Student: The target is the large ribosomal subunit protein bL17 from the Terrabacteria group, or possibly one domain of it. Its sequence is: MRHQKARHLLGKPADQRKALLRSLTTELLRHEKITTTEARAKAVQSWAEKMVTLAKRGDLHARRQAAAYILDPEVVKKLFNETVTRFTERTGGYTQIVKIAPRMGDGAPMAVIQLL

The starting binder is an antibody Fv: VH: QVQLVQSGAEVKKPGSSVKVSCKASGYTSDKRFISWVRQAPGQGLEWMGRISTKKGATNYAQKFQGRVTITADKSTSTAYMELSSLRSEDTAVYYCAREKRSESFSNAMAYWGQGTTVTVSS VL: QSVLTQPPSASGTPGQRVTISCSGSSSNDGLDPVNWYQQLPGTAPKLLIYDDNKRPRGVPDRFSGSKSGTSASLAISGLQSEDEADYYCAAWDYPLKAWVFGGGIKLTVL

The two are predicted to dock like this:
Amino acid sequence: MRHQKARHLLGKPADQRKALLRSLTTELLRHEKITTTEARAKAVQSWAEKMVTLAKRGDLHARRQAAAYILDPEVVKKLFNETVTRFTERTGGYTQIVKIAPRMGDGAPMAVIQLL
Amino acid sequence: QVQLVQSGAEVKKPGSSVKVSCKASGYTSDKRFISWVRQAPGQGLEWMGRISTKKGATNYAQKFQGRVTITADKSTSTAYMELSSLRSEDTAVYYCAREKRSESFSNAMAYWGQGTTVTVSS
Amino acid sequence: QSVLTQPPSASGTPGQRVTISCSGSSSNDGLDPVNWYQQLPGTAPKLLIYDDNKRPRGVPDRFSGSKSGTSASLAISGLQSEDEADYYCAAWDYPLKAWVFGGGIKLTVL
């Protein structure tokens, strides 16, 4: 079975990883909890905590930076109007990763990441 | 249909405190806020602060930081605003308002209590 | 944070169209939504417009909102005597995490 034909239809791997991380970060901020691979959860954690830090700052530059990354304007509004207010007294540690059972099929290490 | 009912009018002396209640009917489980807004006679609206109905987190306008305390009791569906160290300038009508997601997109103060008149005089 | 500035008063005659302004340091890139509140004499405020231009259920379509540049507008067409009220714009102050109201505009129906 050949795999290289599917690769010819996809964009560059780095572009695909960036798009996936933006989408996962947007969904974490939207739903406050997502399930993904452990490696993706760690990458998303870094971005999600950056987004919360931007929301704590709140100035126009911070809002534009967040809007440039987060795919849905409604998620930006939620972050900057609602979500941030529960983290005003905290410096860092806005998310938690919990490992779960490996994925069936390929055995990938899986995790739940959630906003606190 | 009235969703927010506030406690009655109060007359207070300078230096004292006032605690106004706001009872919500038809309380929802969504992640919204109860805001407090005041209006001095002949003046505009002034936001004081809010409390998250789910998480209990508060945030206050800078002007009132240190004098206002907003709390909530989920068991009675009642929010409270306490303003301390009262002065004559605190004479106003105090409103509670429920912030909700409007039908599609953002927070707004969609439902308001009837207002509570607080008079501060010596 | 942003200061929302409204003229202190406006007037119109029944049947006419009136536009009420609200200016501030808001951006026009969708990041600073403006809400509008109507306050009839002796009553609590009522939400009239949210998210710049959207009406809650029960608000007549003769009320409309718009935003251009750093200025937001409330338009009232087919002006009625019952529209005599104070009108406030409001926006969220993101750095201070607080709601800010404009100073209010008294609309008189002549």

Where does it sit on the target?

Tutor: On a mostly helical surface, roughly target A55 to R64 and E74 to T88, with every chain numbered sequentially rather than by an antibody scheme. Each binding verdict is computed from a predicted structure, and neither is measured. We compare each design with the incumbent, the best so far.

Student: Is the light-chain W99N design a better binder than the start?

Tutor: No, it is predicted to be far poorer. This CDR-L3 tryptophan only grazes target N81, yet with asparagine the binder cannot be placed reliably. So slight a contact does not explain that, though the ring may support neighbouring loops.

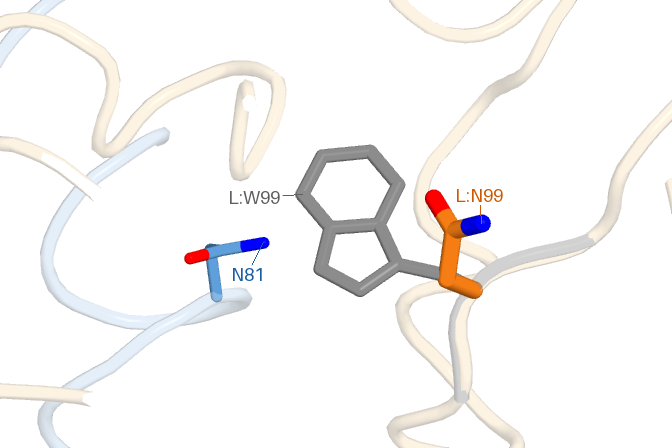
Light-chain W99N laid onto the earlier pose near target N81, with the old side chain gray, the new one orange and the target's residues blue. Each close-up shows one of several predicted models, with close polar atoms joined by dashes; a bond that most other predictions lack is treated as absent in the text.

Student: What happens to affinity with heavy-chain F33K?

Tutor: Predicted affinity falls sharply. The CDR-H1 phenylalanine rests against target E82. Lysine could in principle pair with that glutamate, but no dependable binding mode emerges, which suggests the ring's packing matters more than an opposite charge.

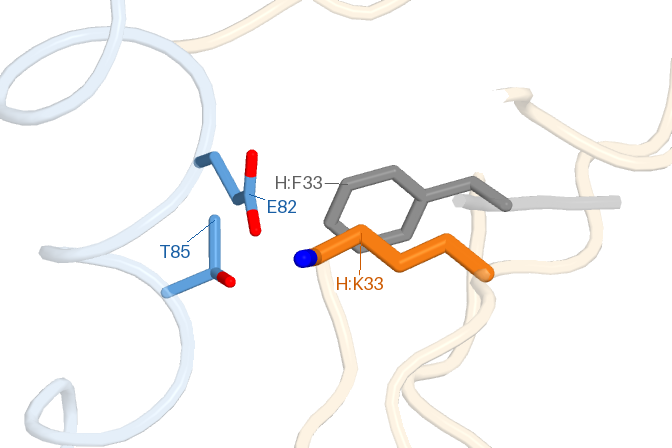
Heavy-chain F33K beside target E82 and T85.

Student: Does heavy-chain N107E/light-chain K97R make the binder stickier?

Tutor: No, much less sticky in the prediction. Heavy-chain N107 in CDR-H3 hydrogen-bonds to target N81. Light-chain K97 in CDR-L3 hydrogen-bonds to the backbone of target K56 and lies against V84 and T88. The new design's placement is uncertain, and either mutation could be responsible.

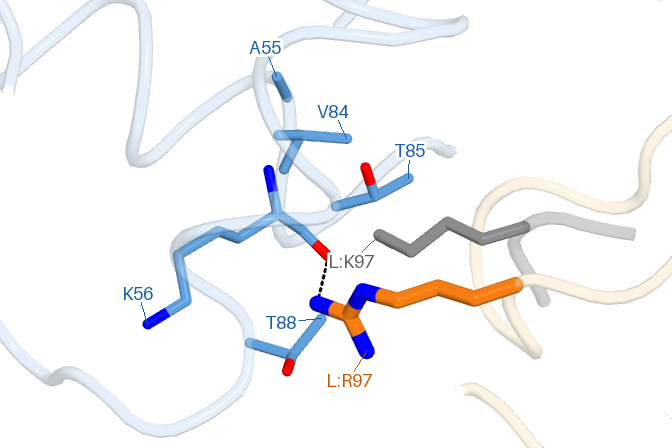
Light-chain K97R among target A55, K56, V84, T85 and T88.

Student: With heavy-chain F33R/light-chain D51S, would binding get stronger?

Tutor: No, it is expected to weaken greatly. The mutations remove the ring against target E82 and a CDR-L2 salt bridge to target K77, leaving no convincing complex. A positive replacement for heavy-chain F33 again accompanies a loss, although its share here is unknown.

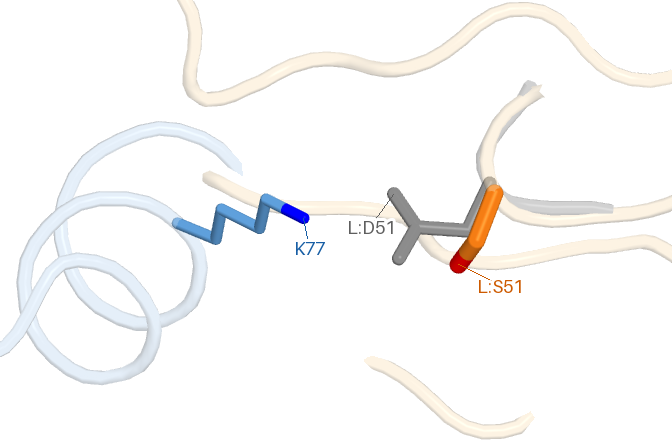
Light-chain D51S laid onto the earlier pose near target K77.

Student: Is the light-chain Y94F design better than the incumbent?

Tutor: No, it is modelled as a far poorer binder. The CDR-L3 tyrosine nestles against target G58, R63 and F80. Phenylalanine keeps the ring, yet the binder finds no reliable position. The hydroxyl apparently matters, for reasons the contacts do not reveal.

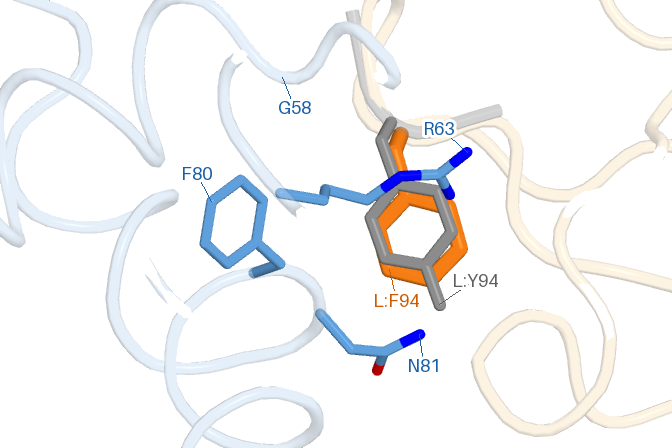
Light-chain Y94F beside target G58, R63, F80 and N81.

Student: How does affinity respond to light-chain D51Y/K97E?

Tutor: Computed affinity drops steeply. The aspartate that pairs with target K77 goes, as does the lysine that bonds to the backbone of target K56, and the resulting pose is doubtful. Glutamate cannot donate a hydrogen bond as lysine does, but this design cannot separate the two effects.

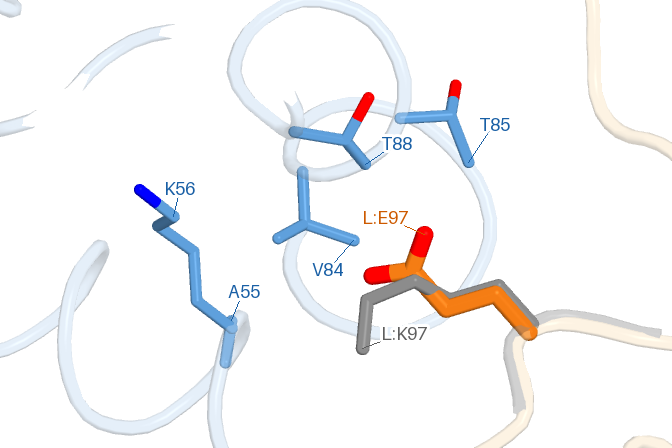
Light-chain K97E laid onto the earlier pose near target A55, K56, V84, T85 and T88.

Student: Does light-chain P33D make the binder stickier?

Tutor: Yes, it is predicted to be stickier, and it replaces the start as incumbent. The CDR-L1 proline hardly reaches target K77, whereas aspartate forms a salt bridge with it, the likely source of the gain. Heavy-chain F105 also settles against that lysine, and light-chain D51 is no longer close to the like-charged target E74. The design improves despite losing the light-chain D29 salt bridge to target R64 and light-chain L31 packing against target R63.

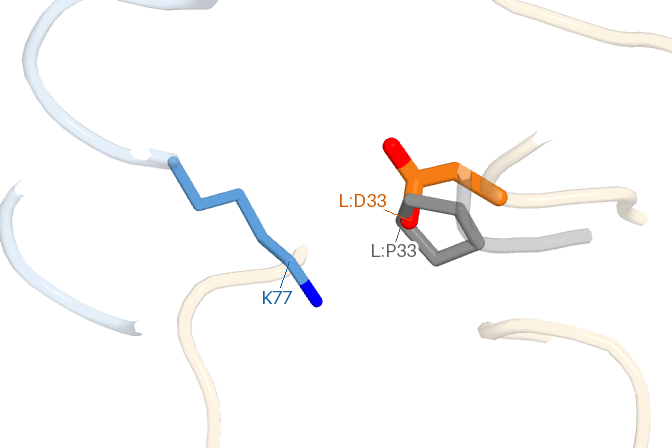
Light-chain P33D beside target K77.

Student: If this incumbent carried heavy-chain R50L, would binding strengthen?

Tutor: No, modelled binding becomes far weaker. The CDR-H2 arginine hydrogen-bonds to the backbone of target N81. Leucine's shorter, nonpolar side chain cannot, which may be why no trustworthy pose appears.

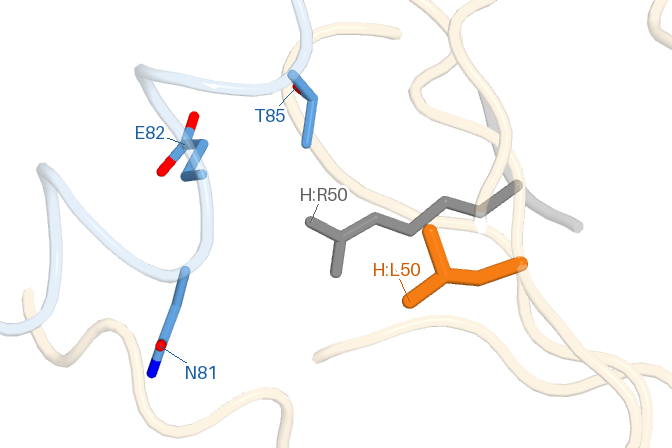
Heavy-chain R50L near target N81, E82 and T85.

Student: Is the heavy-chain F105W design a better binder?

Tutor: No, the two are predicted to be on par, so phenylalanine stays. Either CDR-H3 residue lies against target K77 and K78 and hydrogen-bonds through its own backbone to target E74. Tryptophan adds packing against that glutamate, and light-chain W92 gains a bond to the backbone of target F80. Extra ring surface seems to bring no net benefit here.

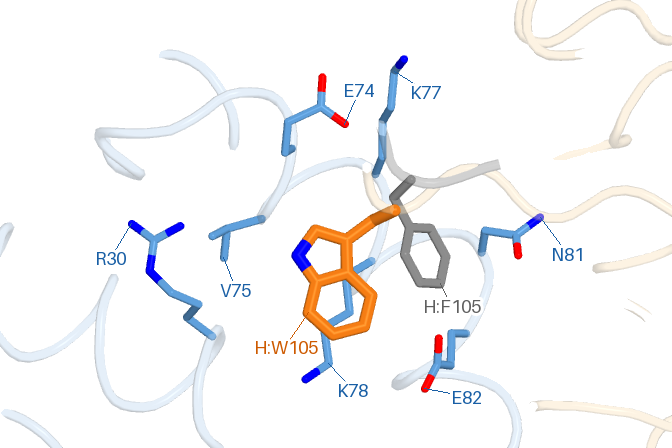
Heavy-chain F105W with nearby target residues including E74, K77 and K78.

Student: What does heavy-chain A57S/N107Y do to affinity?

Tutor: Predicted affinity rises, and both mutations enter the incumbent. In CDR-H2, serine touches target R86 just as alanine does. In CDR-H3, tyrosine trades asparagine's hydrogen bond to target N81 for one to E82, and spreads across target K78, N81 and E82.

Nearby, heavy-chain R50 gains a hydrogen bond to target N81 and heavy-chain S104 meets target E74, while heavy-chain F105 leaves target K77 and heavy-chain R101 approaches the like-charged target K78. The tyrosine's broader fit is a plausible contributor, but neither mutation is tested alone.

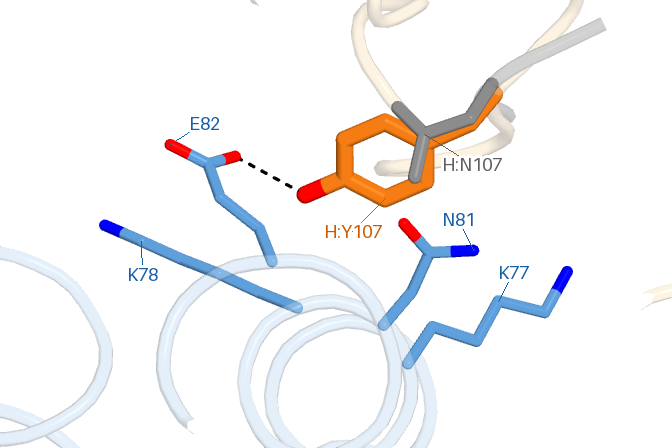
Heavy-chain N107Y among target K77, K78, N81 and E82.

Student: Is the binder stickier with light-chain N28W/W92A?

Tutor: No, it is computed to be far less sticky. Light-chain N28 in CDR-L1 merely brushes target L60, while light-chain W92 in CDR-L3 bonds to the backbone of target F80 and leans on N81. With both changed, the docking is unreliable. Losing that tryptophan could explain it, but so could the new bulk in CDR-L1.

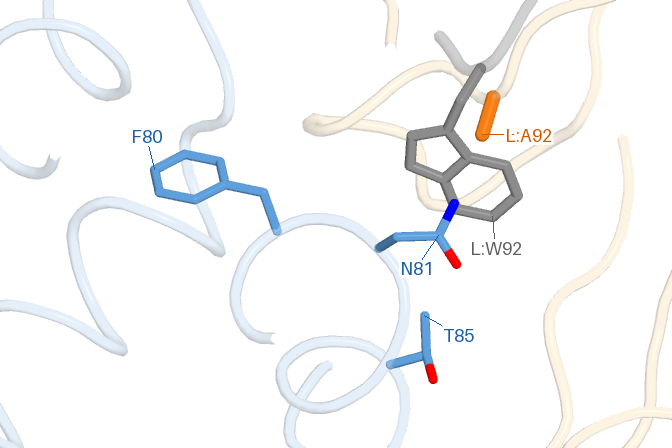
Light-chain W92A laid onto the earlier pose near target F80, N81 and T85.

Student: Would light-chain Y94N strengthen binding?

Tutor: No, binding is expected to weaken a great deal. Asparagine still touches target G58 and F80 but misses R63. Heavy-chain F33 also loses its packing against target E82, and heavy-chain R50 a hydrogen bond to target N81. Since both a bare ring and a small polar group fare badly, this position seems to need tyrosine's ring and hydroxyl together.

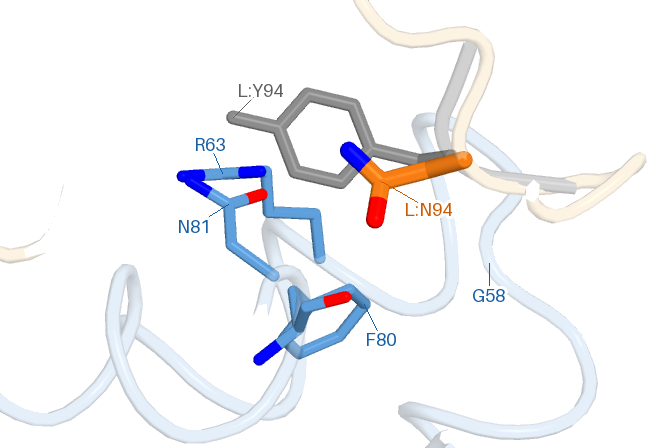
Light-chain Y94N beside target G58, R63, F80 and N81.

Student: Does heavy-chain K55Y give a better binder than the incumbent?

Tutor: No, they are about level in the prediction, and lysine stays. This CDR-H2 lysine lies against target R86 despite their shared charge. Tyrosine keeps the packing, removes the repulsion and adds a hydrogen bond. Elsewhere, heavy-chain S104 leaves target E74 and heavy-chain R101 moves away from target K78. The contacts do not clearly explain why the tidier chemistry brings no gain.

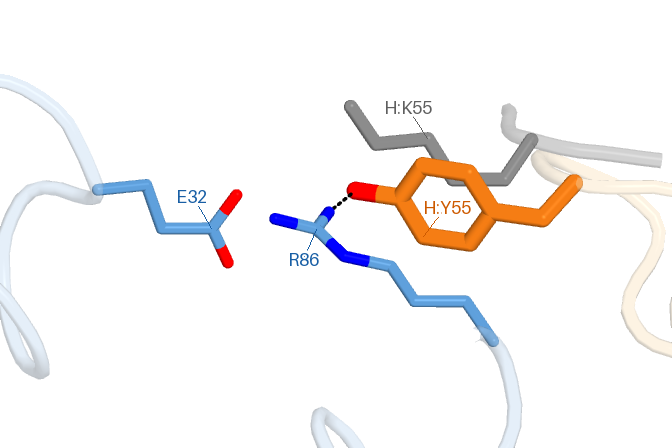
Heavy-chain K55Y near target E32 and R86.

Student: What happens to affinity with heavy-chain Y107K?

Tutor: Modelled affinity falls a long way. Lysine keeps contact with target N81, but loses the tyrosine's packing against target K78 and E82 and its hydrogen bond to the latter. The heavy-chain R101 salt bridge to target E82 and a heavy-chain R50 bond to target N81 also go, and extra packing by heavy-chain F105 does not compensate. A broad ring with a polar tip appears to suit this spot better than a flexible charged chain.

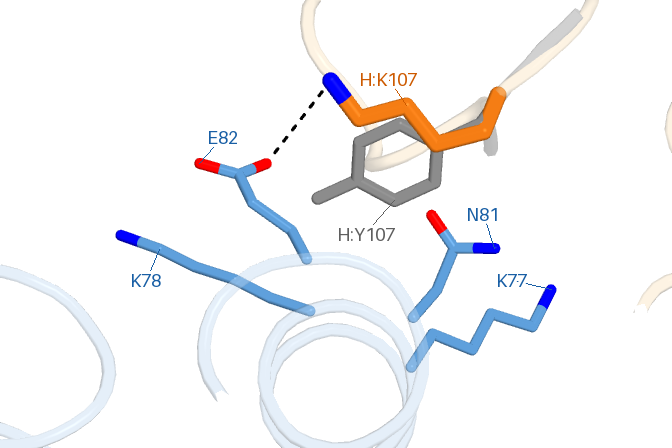
Heavy-chain Y107K among target K77, K78, N81 and E82.

Student: Does heavy-chain S104R make the binder stickier?

Tutor: No, it is predicted to be less sticky. The CDR-H3 serine touches target E74. Arginine adds a salt bridge there, but also brings its charge close to target K77. Other contacts rearrange: heavy-chain F105 shifts from target E74 to K77 and N81, heavy-chain S57 bonds to the backbone of target T85, and heavy-chain R50 loses a bond to target N81. Repulsion and rearrangement may outweigh the new bridge.

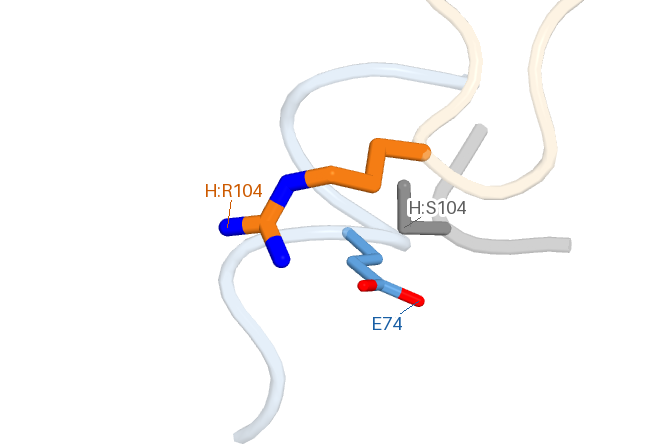
Heavy-chain S104R beside target E74.

Student: If the binder carried heavy-chain F105G, would binding get stronger?

Tutor: Yes, computed binding strengthens, making this the incumbent. Phenylalanine lies against target E74 and K78, whereas glycine only skims target E74 and K77. Heavy-chain R101 now hydrogen-bonds to the backbone of target E74 and sheds its charge conflict with K78, though it gives up its salt bridge to E82. Heavy-chain K55 gains a salt bridge to target E32.

Against that, heavy-chain R32 nears the like-charged target K78, and heavy-chain S104 leaves target E74. Since a larger ring changes little and removing the ring helps, glycine may let CDR-H3 settle more favorably.

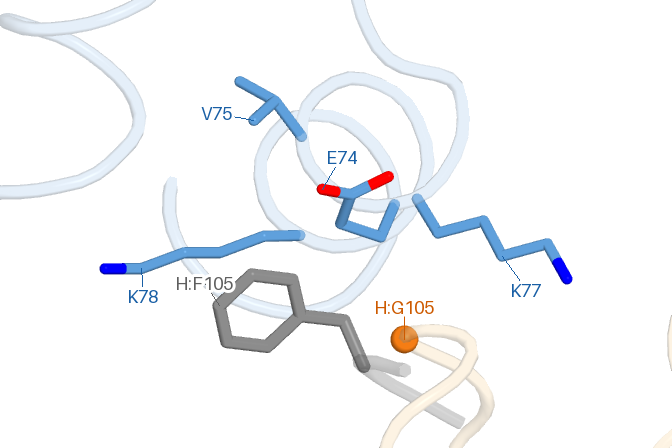
Heavy-chain F105G near target E74, V75, K77 and K78.

Student: Which design is best overall?

Tutor: The one combining light-chain P33D with heavy-chain A57S/F105G/N107Y. It is predicted to bind far better than the start, with a confidently modelled interface. Its sequence is: VH: QVQLVQSGAEVKKPGSSVKVSCKASGYTSDKRFISWVRQAPGQGLEWMGRISTKKGSTNYAQKFQGRVTITADKSTSTAYMELSSLRSEDTAVYYCAREKRSESGSYAMAYWGQGTTVTVSS VL: QSVLTQPPSASGTPGQRVTISCSGSSSNDGLDDVNWYQQLPGTAPKLLIYDDNKRPRGVPDRFSGSKSGTSASLAISGLQSEDEADYYCAAWDYPLKAWVFGGGIKLTVL

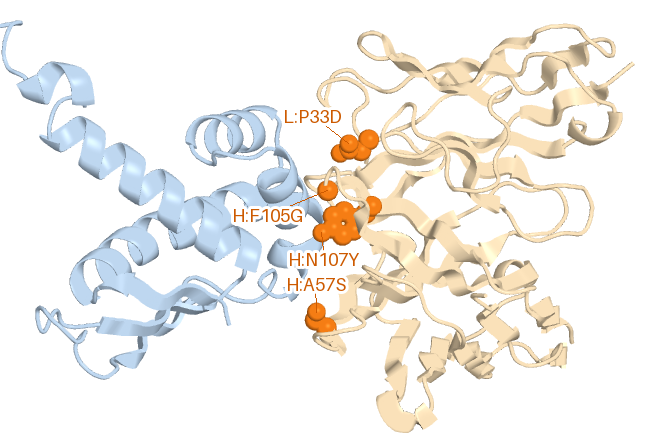
The whole final complex, with the target pale blue, the binder pale orange and side chains that differ from the start as orange spheres.

Student: So what does this target want from a binder?

Tutor: The predictions favor aromatic packing and hydrogen bonds around target F80, N81 and E82. These come from tyrosines at heavy-chain 107 and light-chain 94, the rings of heavy-chain F33 and light-chain W92, and the donor heavy-chain R50. They also favor acidic partners for the target's basic residues, with light-chain D33 and D51 facing target K77, and light-chain D29 facing target R63 and R64. Light-chain K97 supplies a donor to the backbone of target A55 and K56, light-chain W99 is worth keeping despite its slight contact, and heavy-chain 105 does better as glycine than as a ring.

They disfavor replacing the rings beside target E82 with positive side chains, trimming light-chain Y94, putting leucine at heavy-chain 50, and placing arginine at heavy-chain 104, where reaching target E74 also means approaching target K77.